# Designing a minibinder against 6-phosphogluconolactonase

A methionine sits on a helix of 6-phosphogluconolactonase from an Acidobacteriota bacterium, with a valine beside it and two glutamates a turn further on. This patch, part greasy and part acidic, was the docking site for a 94-residue helical minibinder. All structures and outcomes here were computed, so every verdict comes from a prediction rather than an assay.

Target sequence: MSVPWHRYADPRQAAEATAKHILSLIEEAMASSAQATLAVSGGSSPRAMFEFFAKTQFPWERVELFWVDERAVAPTDPQSNYKLANDTWLEPGSFPRRNIHRIAAELPPGTAAVMYAEEIRAYFKLADGEMPRFDVIHRGMGPDCHTASLFPGEPLLDDREGLAAAVWVEKMNQWRITLLPGVLLAARNTVMLVTGGDKARPVHDALLGPYDVKRCPAQIGSRDGQPVTWFLDAAAAAEMDRC

Starting binder: MSELDELFEELEKEAKVAKKAKEFIAEYLEEFLDEEDYEKQMKLIKEAIKKFVEKYPEEFDEHDFKRFALRAIKDLAAKFVAKYEESERRRRRR

Computed backbone of the complex, before any changes:
Amino acid sequence: MSVPWHRYADPRQAAEATAKHILSLIEEAMASSAQATLAVSGGSSPRAMFEFFAKTQFPWERVELFWVDERAVAPTDPQSNYKLANDTWLEPGSFPRRNIHRIAAELPPGTAAVMYAEEIRAYFKLADGEMPRFDVIHRGMGPDCHTASLFPGEPLLDDREGLAAAVWVEKMNQWRITLLPGVLLAARNTVMLVTGGDKARPVHDALLGPYDVKRCPAQIGSRDGQPVTWFLDAAAAAEMDRC
Amino acid sequence: MSELDELFEELEKEAKVAKKAKEFIAEYLEEFLDEEDYEKQMKLIKEAIKKFVEKYPEEFDEHDFKRFALRAIKDLAAKFVAKYEESERRRRRR
């Protein structure tokens, strides 16, 4: 069976369709659980998704919010994934503060990663060796096929047992804190939002190319037989008709 | 009992745990932030939480208290860092 993917005319339409899909998946989770869990990424693509959430009347008190990764900066820094979500959604949409599980990235990166992993363990009440199963994980993909802060060729791609780690991102000359492959693979639902023409080739390769997470980390939890849907704008989908 | 009454009772229970966790963390925050070995850092706070909860076994669940304690560290971190930086500036002006 092929991986489900959808093409939209522009980035805003793709982001809004992503938002609607995420809300429908959260509603399904809430049918059988008091709280649903959502992890989100940052970047330019999800801004319109967050703006859509902010305008939507939804039982946010039943949503527990986590992040896929974070830049090692203060939560008020323009580069913060938390700040992006807060400014566009959480504050204007009156999202319950007690349900926000931000990465404390203003602390030393190793400390932030260990604290985040322990917060996840405590929230999900995990037994030793147990993976948390988020109801929905929203992710993007870079032009190099990275996802989260997991880059091609990196040793962290082999870590199926850890929950979160600090990583030095050479391309960006900065520390980040990221969820690890075991968590991404365990998700009940994965939602990929990818926009922009610089993503056309990597999207083709991620969806249709050989499965090789060392070359294309975005394939983690996002290929055939996995609970995933891809949302693309026209520019990102431009090469999907090629072999 | 109405569904609204049940909600208020749940919120009151969480507020009590959150307040106690914040008071607990306030006593350890500086020591916690000064520790450079992050595995030791987390071990210290986890052990302290366990001992505290064991003193009040009918009032606190260890998982819930740890969850609120870690949240308290995040909530207090920026304020603590600002106070620490102000204190350092005053010492250096001597």

At the start, the binder's second and third helices lay against the target's V114, M115, E118 and E119. Each mutant was built on the current lead and compared with it.

## E14Q, Y38W, I45M and K74R

This mutant was predicted to be a much weaker binder and was dropped. Binder Y38 had rested on target G110, T111 and V114, and binder K74 had paired with target E119. Tryptophan may have been too bulky at 38, but no reliable pose emerged to test that.

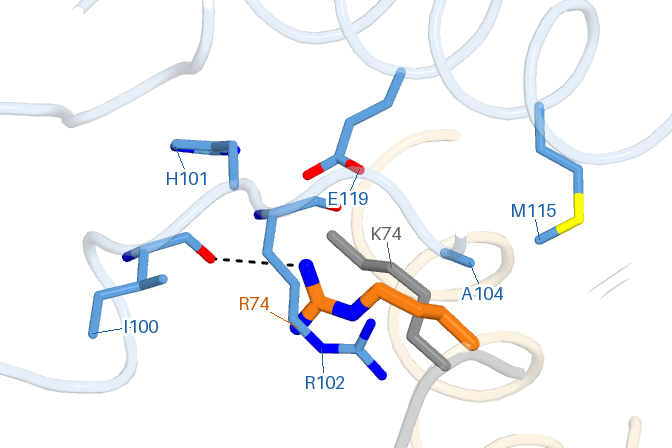
Binder K74R with target R102, A104 and E119, the old side chain in gray, the new in orange and target residues in blue. Only one of the repeated predictions is pictured each time, with dashes for its possible hydrogen bonds; the text counts only contacts that most of the models share.

## L4M, L7W, L11R and K74R

The calculation strongly favored these changes, and the mutant became the current lead. The three leucines on the first helix had made no lasting target contact. Now M4 met target R62, while W7 lay across target A34, Q35, E61 and R62 and hydrogen-bonded to Q35. R11 formed a salt bridge with target E64 and hydrogen bonds with R98 and N99, despite R98's like charge.

Binder R74 kept the hydrogen bond to the target's R102 backbone but lost the E119 salt bridge. Engaging the first helix probably drove the gain, though no change was isolated.

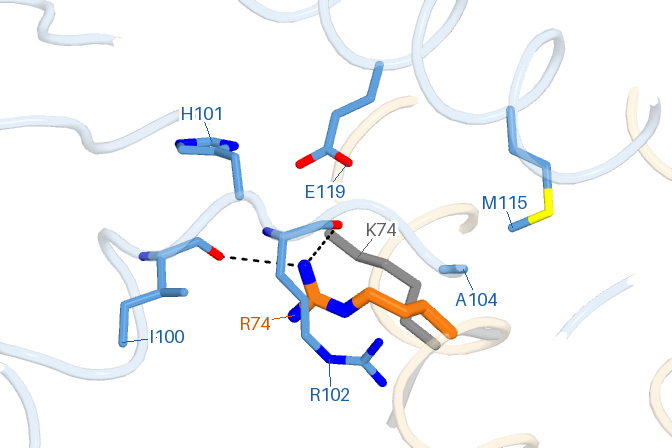
Binder K74R with target R102, A104 and E119.

## H63N and A78G

The pair was predicted to be advantageous and was carried forward. Asparagine sat against target A122 and K125, as histidine had, and glycine gave up a glancing contact with target R102 and E106. The contacts did not explain the gain.

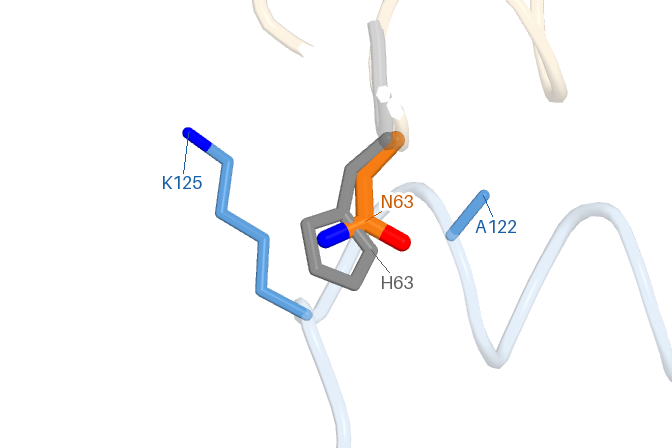
Binder H63N with target A122 and K125.

## Y38R and R67N

This mutant was strongly disfavored by the calculation. Binder N67 still reached target A122 and Y123, but R38 lost the tyrosine's contact with target V114, and binder F32 left target T111. An aromatic ring plausibly covered this small nonpolar patch better than a charged chain.

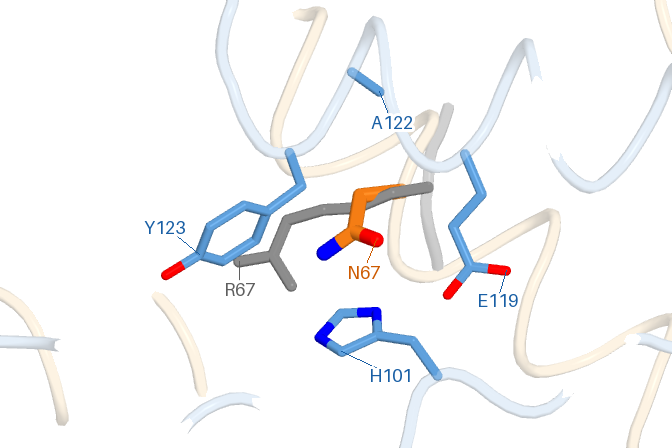
Binder R67N with target E119, A122 and Y123.

## R67L and R71Y

These changes were predicted to be very damaging. Binder R71 had hydrogen-bonded to target H101 and the backbone of R98 and I100, and formed a salt bridge with E119. Tyrosine merely leaned on H101 and E119. L67 kept the old contacts and binder R74 picked up E119, so the lost hydrogen bonds were the likelier cause.

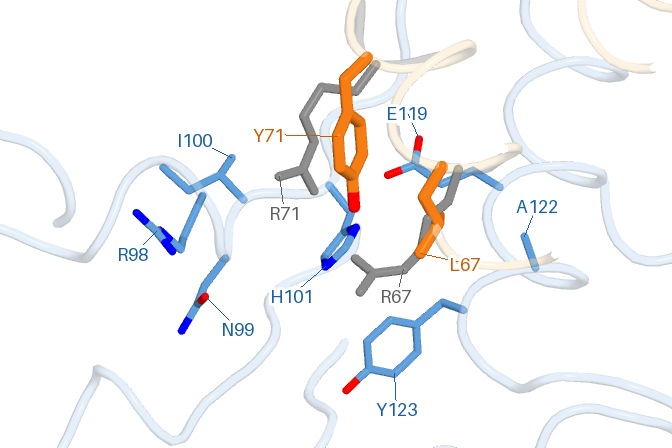
Binder R71Y and R67L with target R98, I100, H101, E119 and Y123.

## D61E and K66E

A much weaker binder was expected here, and the model could not place it with confidence. Binder D61 had paired with target K125, and binder K66 with target E118. Reversing the charge at 66 would set acid against acid, probably a greater cost than lengthening D61.

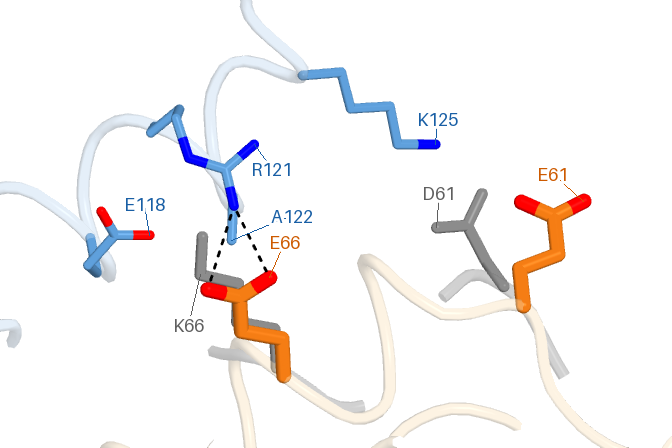
Binder K66E and D61E with target E118, R121, A122 and K125.

## M4I, W7H, D64E and R67K

The calculation heavily disfavored this conservative-looking set. Histidine kept none of W7's contacts with target A34, Q35 and E61, perhaps because its ring was too small. Binder K67 lost target Y123 and only grazed A122, while positions 4 and 64 made no lasting contact. Binder D61 also lost its salt bridge to target K125.

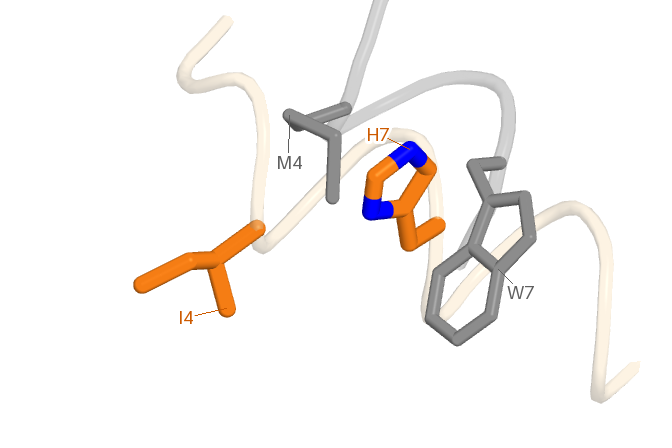
Binder W7H and M4I, with the old binder laid onto the new pose and no target residue close enough to draw.

## M42K, N63H, R71V and F80Y

This combination was predicted to be severely damaging. Valine could make none of binder R71's hydrogen bonds and only brushed target E119. Binder K42 lost the methionine's contact with target V114, H63 lost target A122, and Y80 stayed clear of the target. The result again suggested that 71 needed a long hydrogen-bond donor.

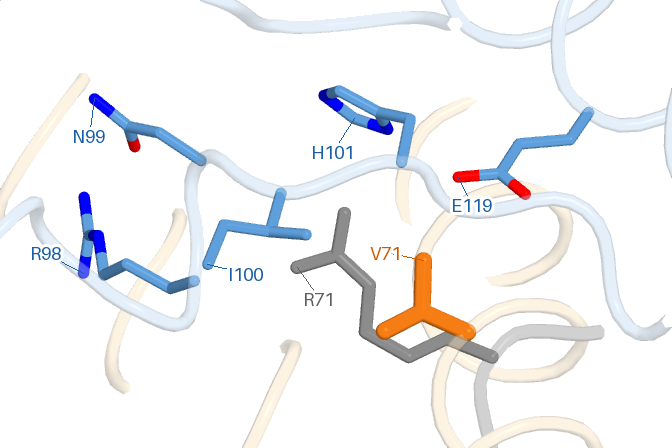
Binder R71V with target R98, I100, H101 and E119.

## L70K and I73P

The mutant was expected to be a far weaker binder and had no dependable pose. Binder L70 and I73 had both covered target M115, with L70 also touching E118 and E119. A charge on the methionine and a proline within the helix could each have disrupted this central contact.

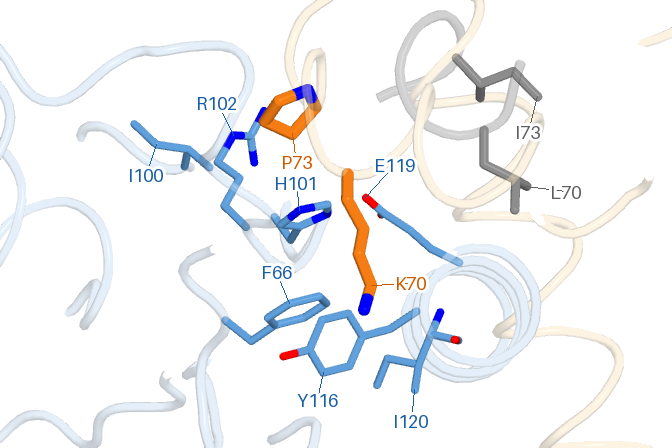
Binder L70K and I73P, laid onto the earlier design's pose, with target I100, H101, Y116 and E119.

## Q41R and N63M

The calculation disfavored this pair. Binder R41 kept the hydrogen bond to target T111 and added a contact with P108, while M63 still met target A122 and K125. Binder D64 even gained a salt bridge with K125, so the contacts left the loss unexplained.

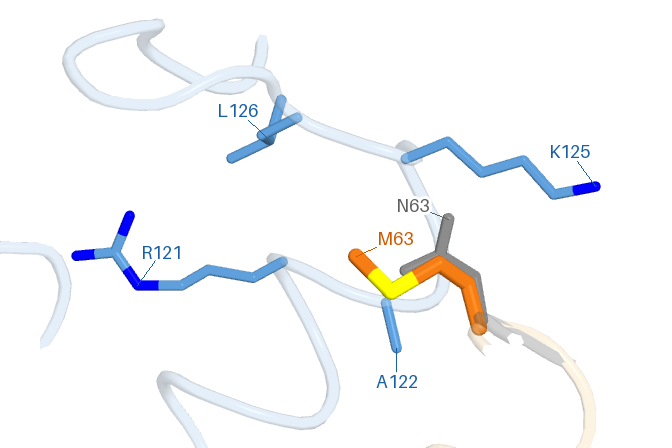
Binder N63M with target R121, A122 and K125.

## E3M and A15D

This mutant was expected to be a stronger binder and took over as the current lead. Neither position had held a steady contact before. Now M3 rested on target S33 and A34, and D15 formed a salt bridge with target R98. The acid may also have eased the repulsion between R98 and binder R11.

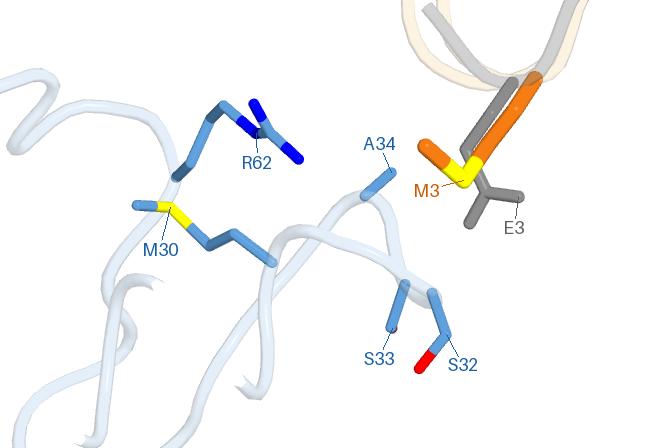
Binder E3M with target S32, S33, A34 and R62.

## R11Y and D15E

These changes were predicted to be damaging. Tyrosine still lay against target R98 but gave up the arginine's salt bridge to target E64 and its hydrogen bonds to R98 and N99. Binder E15 only skimmed R98, suggesting that the shorter aspartate placed its charge better.

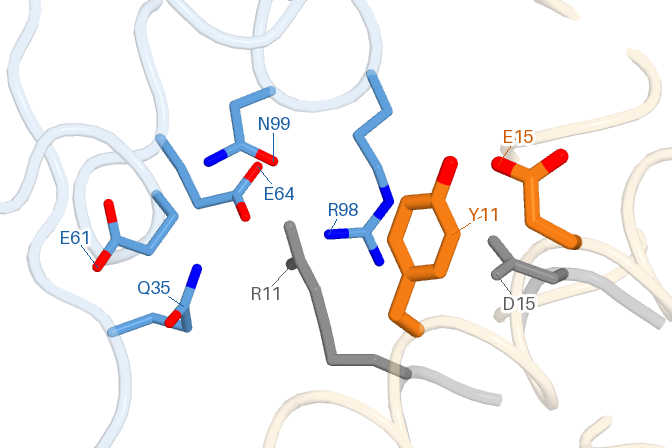
Binder R11Y and D15E with target E64, R98 and N99.

## E10R and E58D

Both changes together were predicted to be tolerated, with no real difference, and the current lead stayed. Neither position had engaged the target. Afterwards binder R10 only grazed target A34, and D58 remained out of contact.

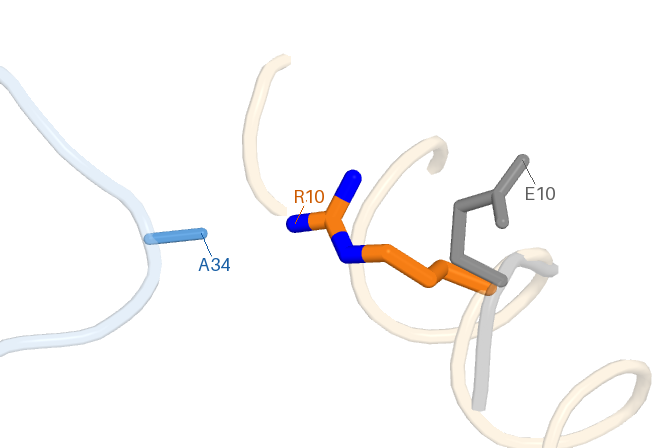
Binder E10R with target A34.

## R11M, F32L, R67I and R74A

This mutant was sharply disfavored by the calculation, and its pose shifted. Binder M11 lost all of the arginine's contacts, L32 no longer reached target T111 and M115, and A74 lost the hydrogen bond to the target's R102 backbone. Binder I67 stayed on target A122 and Y123. Too many contacts went at once to blame any one.

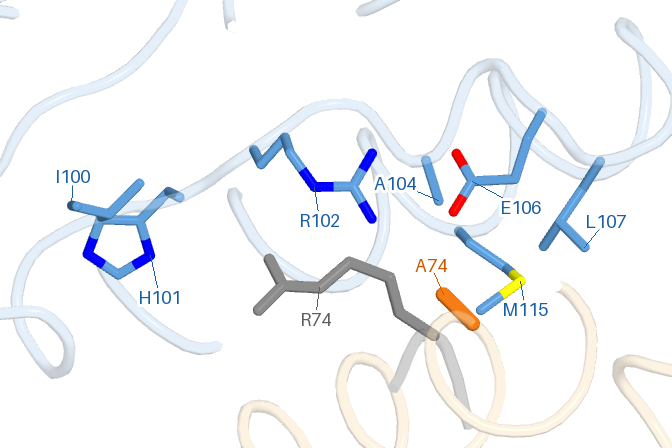
Binder R74A with target R102, A104, E106 and L107.

## R67V and R93W

The prediction was for a much weaker binder. Binder V67 still touched target A122 and Y123, and position 93 was out of contact before and after. Binder M3 and M4 lost their hold on target S33, A34 and R62, but the local contacts did not show why.

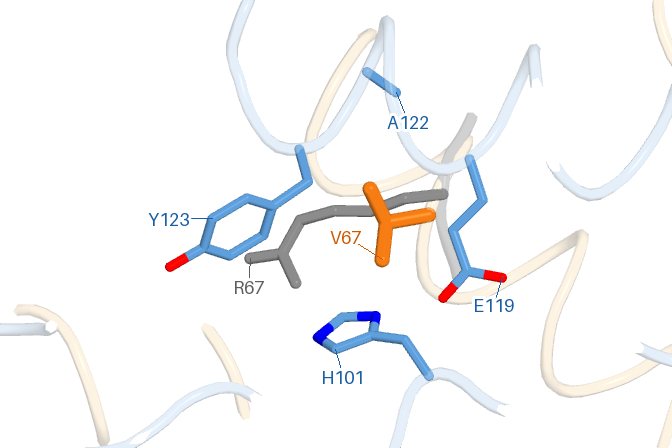
Binder R67V with target E119, A122 and Y123.

## F32Q, L33Y, L70T and I73Q

This set was predicted to be highly damaging and gave no trustworthy pose. Binder F32, L70 and I73 had all pressed on target M115, whereas L33 had only brushed target L107. Making all three of the methionine's partners polar probably dismantled the hydrophobic core of the interface.

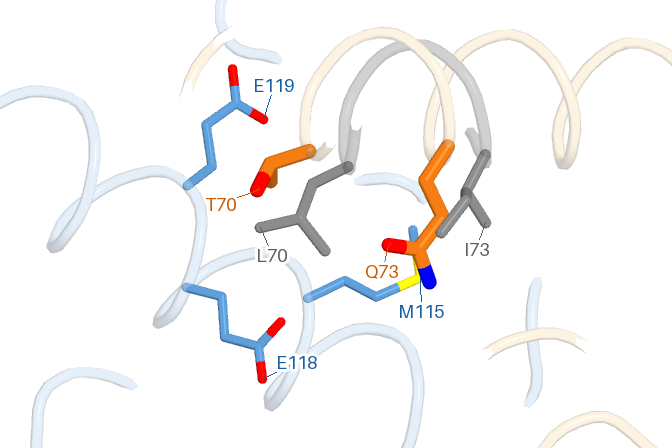
Binder L70T and I73Q with target M115, E118 and E119.

## E14L, M42Q, N63I and R67V

The calculation strongly disfavored this mutant and found no convincing placement for it. Leucine could not keep binder E14's salt bridge to target R98, and glutamine put a polar group where M42 had covered target V114. Binder N63 and R67 had both met target A122. The individual effects could not be separated.

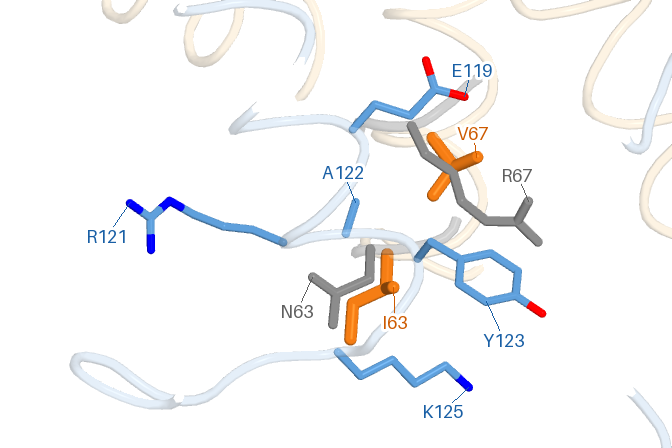
Binder R67V and N63I with target A122, Y123 and K125.

## M3K and N63V

This mutant was expected to be a weaker binder. Lysine abandoned the methionine's contact with target S33 and A34, and binder V63 kept target A122 but lost K125. Either loss could have contributed.

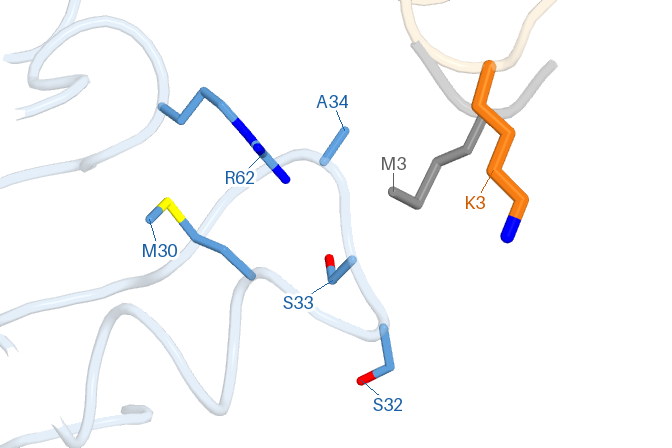
Binder M3K with target S33, A34 and R62.

## The final design

The best design carried E3M, L4M, L7W, L11R, A15D, H63N, K74R and A78G. It was predicted to be a much stronger binder than the start, with a confidently modelled interface.

Final binder: MSMMDEWFEEREKEDKVAKKAKEFIAEYLEEFLDEEDYEKQMKLIKEAIKKFVEKYPEEFDENDFKRFALRAIRDLAGKFVAKYEESERRRRRR

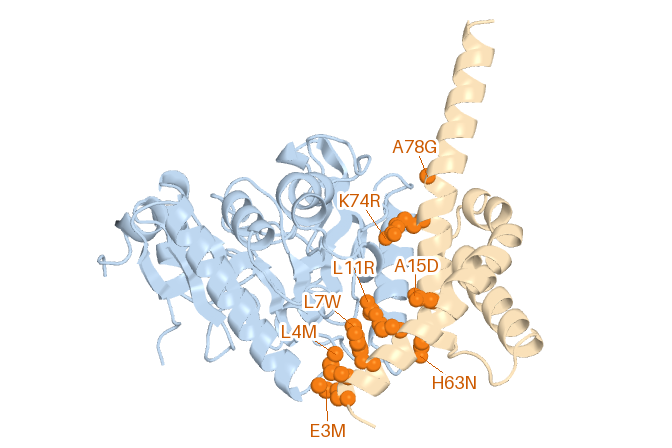
The final complex, with the target in pale blue, the binder in pale orange and the changed side chains as orange spheres.

## What this target wants

Because changes always came in groups, these preferences were inferred. The predictions favored a hydrophobic centre, with binder F32, L70 and I73 on target M115, and binder Y38 and M42 on target V114. Around it they favored complementary charges: binder K66 against target E118, D61 against target K125, and E14 and D15 against target R98. Arginines at binder 71 and 74 supplied hydrogen bonds to the target backbone between R98 and R102.

The predictions also favored an engaged first helix, with methionines at 3 and 4 and tryptophan at 7 near target A34 and R62, and arginine at 11 reaching target E64. Near target A122, they preferred asparagine at 63 and arginine at 67, for reasons the contacts left unclear.

They disfavored mutants that put polar residues or proline over target M115, an acid opposite target E118, a smaller ring at binder 7, or replacements for the arginines at 11, 67 and 71.